Scientist: The target is a bacterial MarR family transcriptional regulator: MGEEKDLLSGDYRALAEFRYQIRKFLRFSEEAARTAGLEPQQHQLLLAVKGLPEGARATIGEIADRLQIQHHSTVELVDRLEQHGYVNRKRSDRDKREVLIVLTPKSERILRELSVHHQELLLEHGTSLVTSLKKSMNAKDRGKKEKSAPAKLKSRAAAAQD

The starting binder is this nanobody, with residues numbered sequentially along each chain: QVQLQESGGGLVQPGGSLRLSCAASGSIFRLSIVGWYRQAPGKQRELVAAIIGATAANYADSVKGRFTISRDNAKNTVYLQMNSLKPEDTAVYYCTAFTFLTAGYYWGQGTQVTVSS

Modelled complex:
């Protein structure tokens, strides 16, 4: 069908707005992590370990997959976290050759504080992110709005920059 | 918009204490990262302390153990308790807030702190 070749300007604006909302959230989250004394990647690792599905094992390989980074980069990150008392390595009871990464009470307290704050932030201000995602996924509704509105140019560029 | 108003600065003897206050407008303050910066004459502005949530705070090494940042969200106010003040703490102290909505910093006008005999 020809509609896949004819994106409307509203479709571009929705895609751009979604990326903008993501970047704002990530920038805020990075500043929050630094305020709590963590590098952003350290925060991401702690959250990934804590948020593993029930029954999943916190191996270096699993963490690397969850973070979408290389195995050796994950080892280096874990080393720095262990050196500063944020995680420990523990041998698995199941397989003594398997090493699991465990959060310390220190990192659990910091992660809880950040996570509660981020949840409240999303509850109060997350609507714009949800809306921009929905608009990006629903090109049919964007097309309907463009087609049913009179041909007047509106300042959609300003809205996309929010 | 967030507006920030500092108070509590002044002249104090070495070893003394001061408590700075920063009143913020708007309910959005509660979810902001708030903090204090200072600038001494001829020097660059530096972070003193910042806080997110109730207890997650970061301090400059030069003030650790002597200064305490805290916030009262019901009053939209952030505080800096400064103990054991030294002449090198003399500076203009600026309240800051980093907000999600703009992903940017707001700054107060500053309050002078002078530690001198």
């Amino acid at each position: 069908m020809g509609e896949e070749k004819d994106l409307l300007s509203g479709d571009y604006r929705a895609l751009a707005e979604f990326r903008y909302q993501i970047r704002k959230f990530l920038r805020f989250s990075e500043e929050a992590a630094r305020t709590a004394g963590l590098e952003p990647q350290q925060h991401q690792l702690l959250l990934a370990v804590k948020g593993l599905p029930e029954g999943a094992r916190a191996t270096i390989g699993e963490i690397a997959d969850r973070l979408q980074i290389q195995h050796h980069s994950t080892v280096e990150l874990v080393d720095r976290l262990e050196q500063h008392g944020y995680v420990n390595r523990k041998r698995s009871d199941r397989d003594k050759r398997e090493v699991l990464i465990v959060l310390t009470p220190k990192s659990e307290r910091i992660l809880r504080e950040l996570s509660v704050h981020h949840q409240e932030l999303l509850l109060e201000h997350g609507t714009s992110l949800v809306t921009s995602l929905k608009k990006s996924m629903n090109a049919k509704d964007r097309g309907k709005k463009e087609k049913s509105a009179p041909a007047k140019l509106k300042s959609r560029a300003a809205a996309a920059q929010d | 918009q967030v507006q920030l108003q500092e108070s509590g600065g002044g002249l104090v003897q070495p070893g003394g204490s001061l408590r700075l206050s920063c009143a913020a407008s708007g309910s959005i303050f509660r979810l902001s990262i708030v903090g204090w910066y200072r600038q001494a004459p001829g020097k660059q502005r530096e972070l003193v302390a910042a806080i997110i949530g109730a207890t997650a705070a970061n301090y400059a090494d030069s003030v650790k153990g002597r200064f305490t940042i805290s916030r009262d969200n019901a009053k939209n106010t952030v505080y800096l308790q400064m103990n054991s003040l030294k002449p090198e703490d003399t500076a203009v102290y600026y309240c800051t807030a980093f907000t999600f909505l703009t992903a940017g910093y707001y700054w107060g006008q500053g309050t002078q702190v002078t530690v001198s005999s």

Colleague: Every structure and outcome here is a computed prediction, unconfirmed by experiment.

Scientist: Binder Ile33 rests against target Phe28, Glu31, Ala32 and Thr35, and Phe98 against Arg27, Phe28 and Glu31. The Leu101 and Ala103 backbones hydrogen-bond to target Lys24 and Arg27, respectively. Will Ile33Ala/Phe98Ile/Leu101Phe/Ala103Leu let the binder engage more strongly?

Colleague: No, far less strongly in the prediction, and no reliable pose emerges. Shrinking Ile33 may remove important packing, but no mutation is isolated.

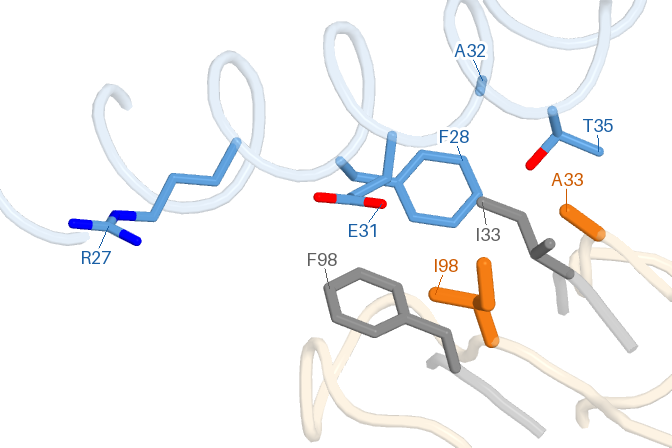
Ile33Ala/Phe98Ile near target Arg27, Phe28, Glu31 and Thr35, with old side chains gray, new ones orange and target residues blue. Dashes in these pictures mark polar contacts in a single prediction; the discussion ignores those that don't recur across predictions.

Scientist: Ala56, in CDR2, contacts target Ala36 and Glu113. Is the effect of Ala56His on affinity positive, negative or null?

Colleague: About null, as predicted, so the starting design remains the running best. Histidine reaches target Ile110, but binder Ala54 and Thr55 lose their backbone hydrogen bonds to Glu113, perhaps cancelling the gain.

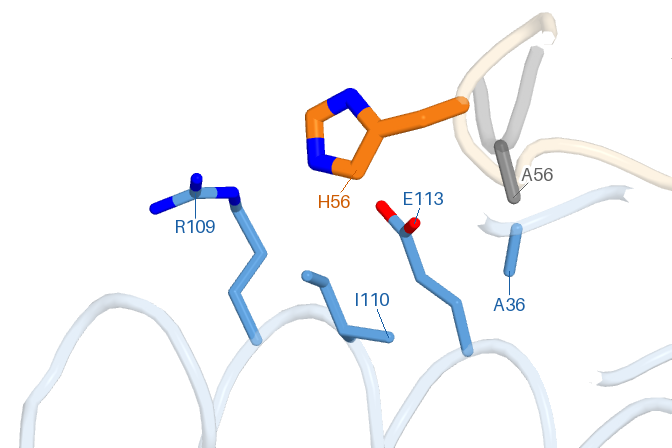
Ala56His beside target Ala36, Arg109, Ile110 and Glu113.

Scientist: Binder Leu31 meets target His117, Glu120, Leu121 and Glu124, while Phe100 nestles among Lys24, Phe25, Phe28, Leu121 and His125. Gly104 has no stable contact, and Tyr105 hydrogen-bonds to target Glu31. Does Leu31Phe/Phe100Leu/Gly104Ser/Tyr105Arg leave affinity intact?

Colleague: No, predicted affinity drops. Arg105 forms a salt bridge with Glu31, but position 31 loses its backbone hydrogen bond to His117, and Leu100 misses Phe25 and His125. Those losses may outweigh the bridge.

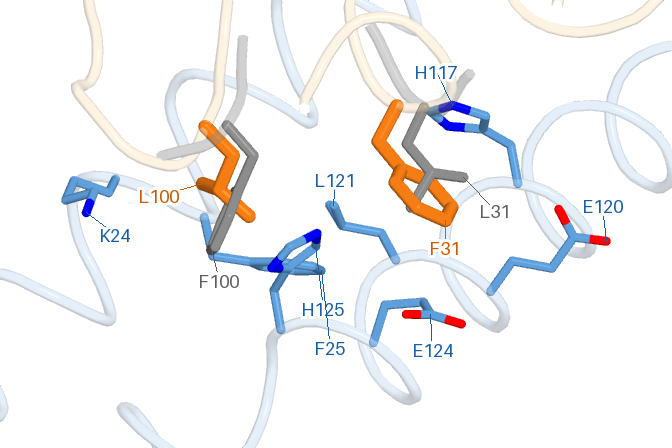
Leu31Phe/Phe100Leu among target Lys24, Phe25, His117, Leu121 and His125.

Scientist: Phe98, in CDR3, lies against target Arg27, Phe28 and Glu31. Will Phe98Lys strengthen engagement?

Colleague: Yes, modelled binding is stronger, making this the running best. Lysine keeps the Glu31 contact and adds a salt bridge there. That pairing apparently outweighs losing backbone hydrogen bonds to target Lys24 and Arg27, and binder Arg30's bridge to Glu124.

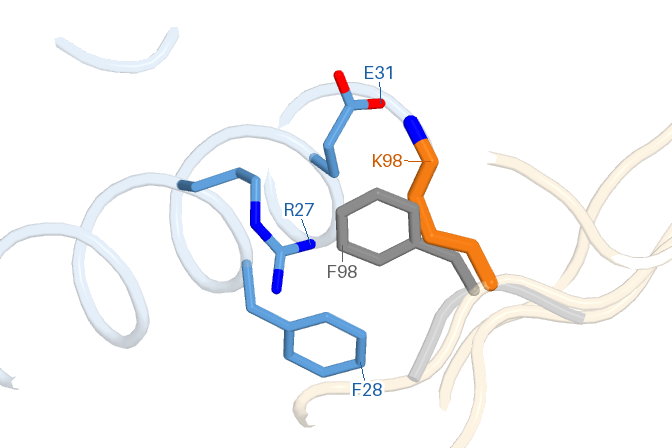
Phe98Lys beside target Arg27, Phe28 and Glu31.

Scientist: Binder Ser32 grazes target Phe28, and Gly53 grazes Glu113 and His117. Phe100 occupies its largely hydrophobic patch, its backbone now bonded to target Arg27. Is the effect of Ser32Thr/Gly53Ala/Phe100Asn positive, negative or null?

Colleague: Strongly negative in the prediction, with no dependable placement of the binder. Small, polar asparagine probably cannot replace the aromatic ring, though the other mutations may contribute.

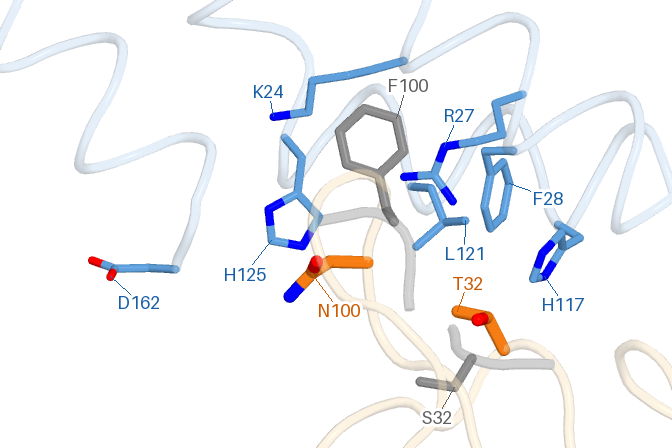
Ser32Thr/Phe100Asn with target Lys24, Arg27, Phe28, Leu121 and His125.

Scientist: Binder Arg30 brushes target Glu120 and Glu124, and Ala50 brushes Thr35. Leu31 sits against the target helix bearing Leu121, and Ile33 against the one bearing Phe28. Does Arg30Ser/Leu31Val/Ile33Tyr/Ala50Ser leave affinity intact?

Colleague: No, computed affinity drops sharply, and the pose is too uncertain to read. Tyrosine may crowd position 33, or valine may fall short at 31.

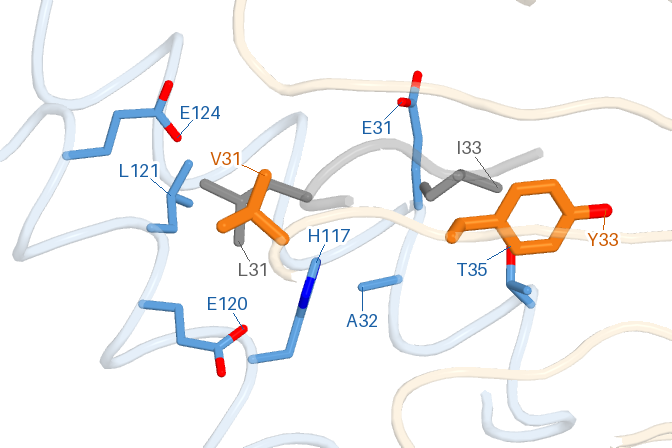
Leu31Val/Ile33Tyr near target Glu31, Ala32, Thr35, His117 and Leu121.

Scientist: Thr102, in CDR3, only skims target Arg27. Will Thr102Ala make the binder hold more strongly?

Colleague: No, it is predicted to hold about as strongly, so threonine stays. Ala102 gains a backbone hydrogen bond to Arg27, possibly offset by binder Asn58 loosening its contact with Thr35.

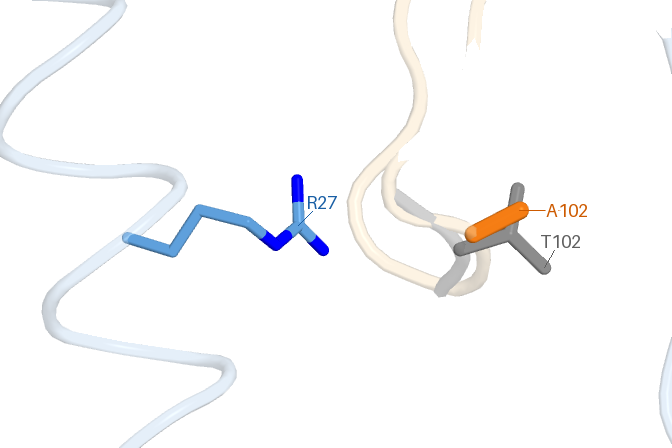
Thr102Ala beside target Arg27, with the old binder overlaid on the new pose.

Scientist: Binder Ser32 lightly touches target Phe28, while Ile52 sits against Ala32, Thr35 and His117. Is Ser32Ala/Ile52Asp positive, negative or null for affinity?

Colleague: Heavily negative, by prediction, and no trustworthy pose results. Burying aspartate's charge where a hydrophobic side chain sat is a likely cost, although Ser32Ala could share the blame.

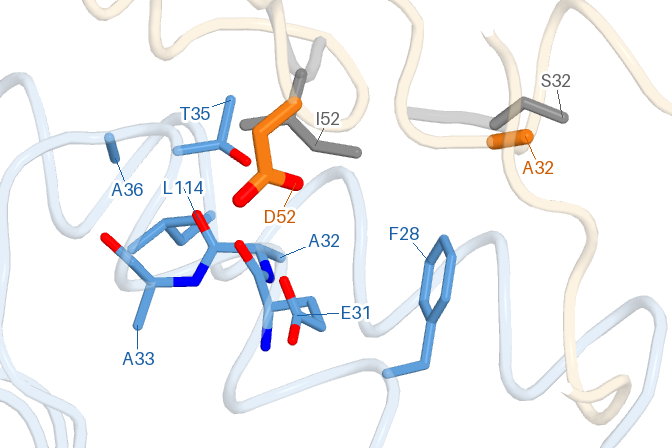
Ser32Ala/Ile52Asp overlaid on the earlier pose, near target Phe28, Ala32, Thr35 and Leu114.

Scientist: In CDR3, Leu101 leans on target His125 and Ala103 on Arg27. Does Leu101Glu/Ala103Val leave affinity intact?

Colleague: No, predicted affinity actually increases, and both mutations join the running best. Glu101 keeps the His125 contact, hydrogen-bonds to it and forms a salt bridge with target Lys24. Val103 stays against Arg27, and binder Ile28 now meets Glu124. Charge complementarity plausibly helps, but valine's share cannot be separated.

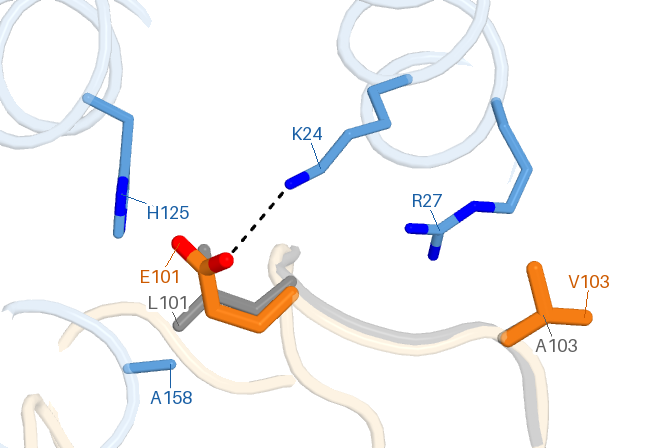
Leu101Glu/Ala103Val near target Lys24, Arg27 and His125, with the old binder overlaid on the new pose.

Scientist: Binder Ile52 contacts target Ala32, Thr35 and His117, while Asn58 just reaches Arg34 and Thr35, and Thr102 skims Arg27. Will Ile52Val/Asn58Thr/Thr102Ser engage the target more strongly?

Colleague: Yes, more strongly as modelled, and this variant becomes the running best. Val52 and Ser102 keep the same partners, while Thr58 settles against Thr35 with a hydrogen bond between their backbones. That closer fit may explain the gain, though the mutations come together.

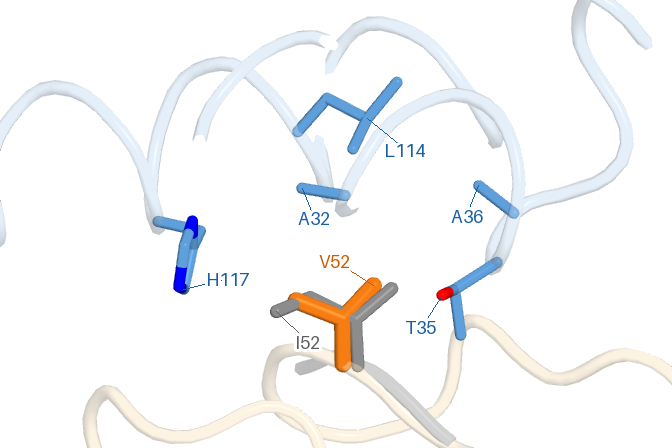
Ile52Val among target Ala32, Thr35, Ala36, Leu114 and His117.

Scientist: Binder Ile33 and Val52 both touch target Ala32 and Thr35, with Ile33 also meeting Phe28 and Glu31. Is the effect of Ile33Arg/Val52Ile positive, negative or null?

Colleague: The predicted effect is very negative, leaving the pose unresolved. Earlier designs tolerate Ile52, so suspicion falls on arginine, probably too long and polar for this spot despite nearby Glu31.

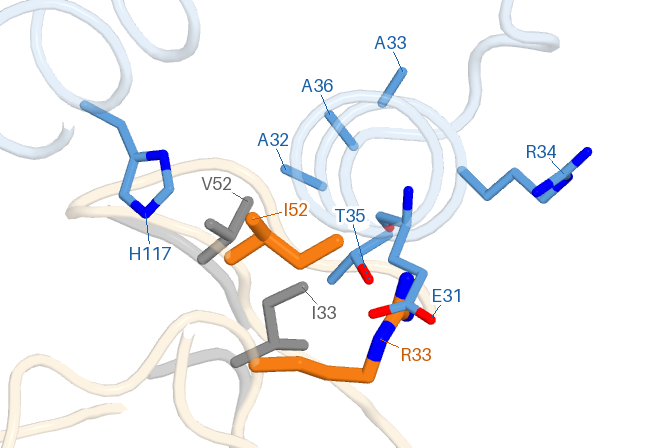
Ile33Arg/Val52Ile overlaid on the earlier pose, near target Glu31, Ala32, Thr35 and His117.

Scientist: In the running best, Ser32 grazes target Phe28, Glu101 now only brushes Lys24, Arg27 and His125, and Val103 rests on Arg27. Does Ser32Tyr/Glu101Gln/Val103Ala preserve affinity?

Colleague: No, expected affinity falls steeply. Tyr32 contacts target Phe28, His117 and Leu121, but binder Leu31 loses its His117 hydrogen bond and Glu120 contact. Gln101 hardly reaches His125, and Ala103 lets go of Arg27. Tyrosine may displace its neighbour while CDR3 loses useful charge and packing.

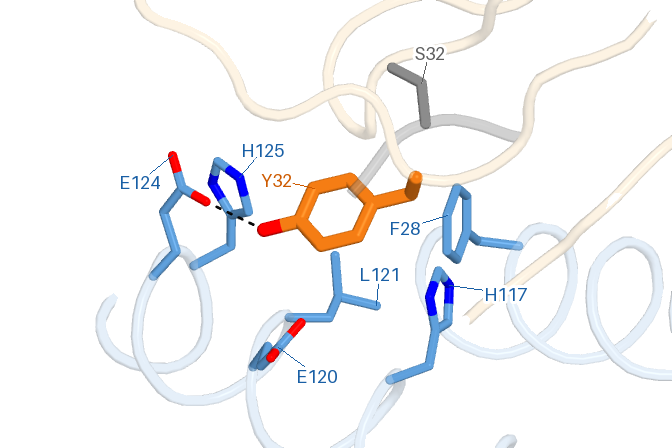
Ser32Tyr among target Phe28, His117, Glu120 and Leu121.

Scientist: Ile28, in CDR1, lies against target Glu124. Will Ile28Asn strengthen binding?

Colleague: No, predicted binding is about as strong, and the running best is unchanged. Asparagine keeps the contact, suggesting it needs no hydrophobic side chain.

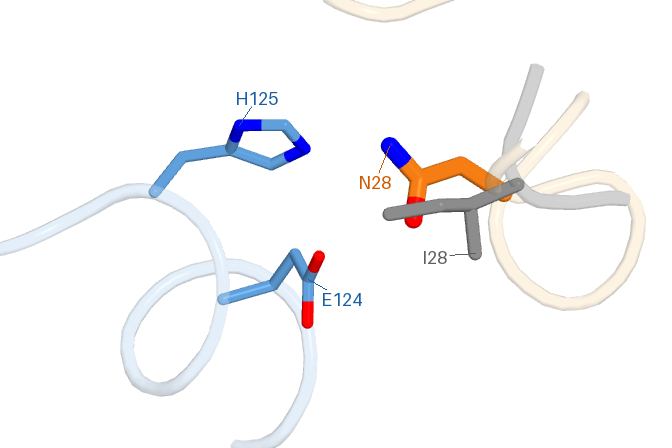
Ile28Asn beside target Glu124 and His125.

Scientist: Binder Ile28 touches target Glu124, and Val34 has no lasting contact. Ala54 skims target Glu113, and Ala56 meets Ala36. Is Ile28Asn/Val34Leu/Ala54Pro/Ala56Leu positive, negative or null?

Colleague: Positive for computed affinity, so these enter the running best. Leu56 spans target Ala36, Ile110, Glu113 and Leu114, with a backbone hydrogen bond to Glu113, which Pro54 also presses against. Asn28 only grazes Glu124, and Leu34 has no steady partner. Since Ile28Asn alone changes little, fuller CDR2 packing is the likeliest explanation.

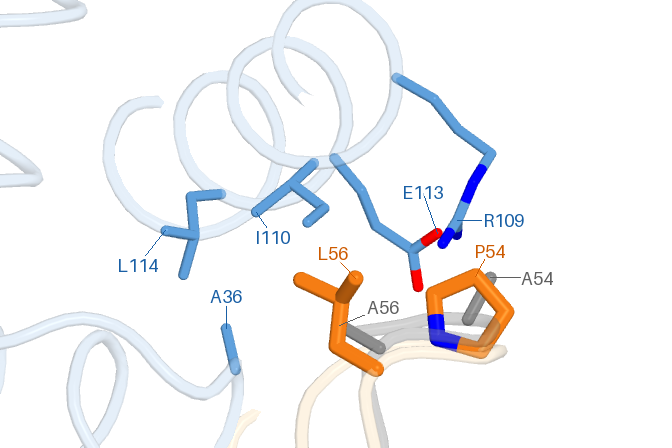
Ala54Pro/Ala56Leu against target Ala36, Arg109, Ile110, Glu113 and Leu114.

Scientist: Ile51, in CDR2, has only a glancing contact with target Thr35. Does Ile51Val leave affinity intact?

Colleague: Yes, predicted affinity is essentially intact, and isoleucine stays. Valine touches Thr35 just as lightly, so the lost carbon probably matters little.

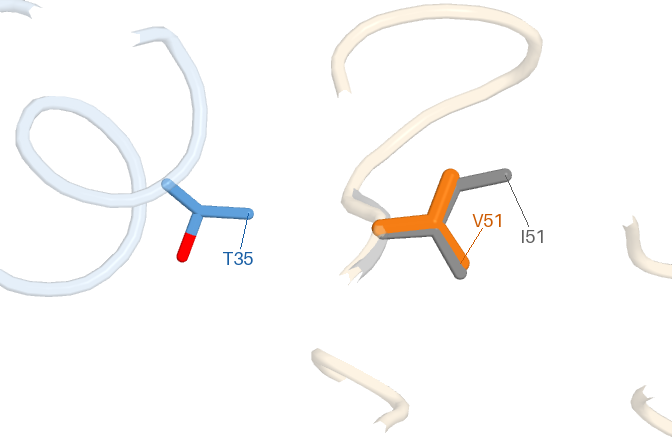
Ile51Val beside target Thr35, with the old binder overlaid on the new pose.

Scientist: Which design is best overall?

Colleague: The one carrying Ile28Asn/Val34Leu/Ile52Val/Ala54Pro/Ala56Leu/Asn58Thr/Phe98Lys/Leu101Glu/Thr102Ser/Ala103Val. It has a confidently modelled interface and is predicted to bind far better than the start: QVQLQESGGGLVQPGGSLRLSCAASGSNFRLSILGWYRQAPGKQRELVAAIVGPTLATYADSVKGRFTISRDNAKNTVYLQMNSLKPEDTAVYYCTAKTFESVGYYWGQGTQVTVSS

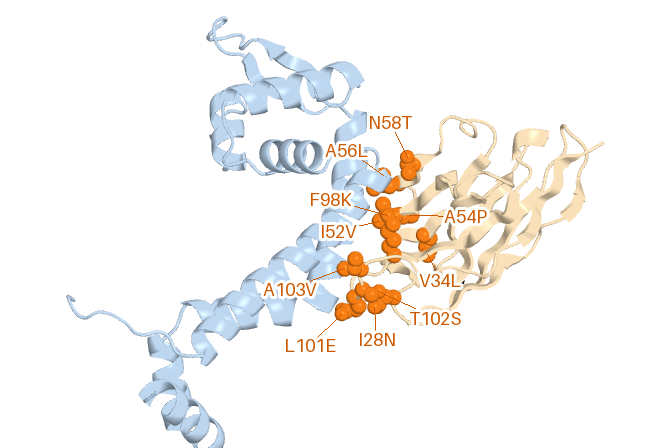
The final complex, with the target pale blue, the binder pale orange and side chains that differ from the start as orange spheres.

Scientist: What does this target want from a binder?

Colleague: The predictions favor a hydrophobic centre: binder Leu31 against target Leu121, Ile33 and Val52 against Ala32 and Thr35, and aromatic Phe100 against Phe25, Phe28 and Leu121. In CDR2, they favor leucine at 56 reaching target Ile110 and Leu114, Pro54 and Thr55 meeting Glu113, and Thr58 beside Thr35. In CDR3, they favor complementary charges, Lys98 near target Glu31 and Glu101 near Lys24, though neither salt bridge appears in every model, plus Val103 against Arg27. Only Phe98Lys shows a gain on its own.

Binder positions 28, 51 and 102 tolerate modest changes. With the caution that these results come from combined mutations, the predictions argue against alanine, tyrosine or arginine at 33, aspartate at 52, a bulky ring at 32, and giving up the aromatic ring at 100.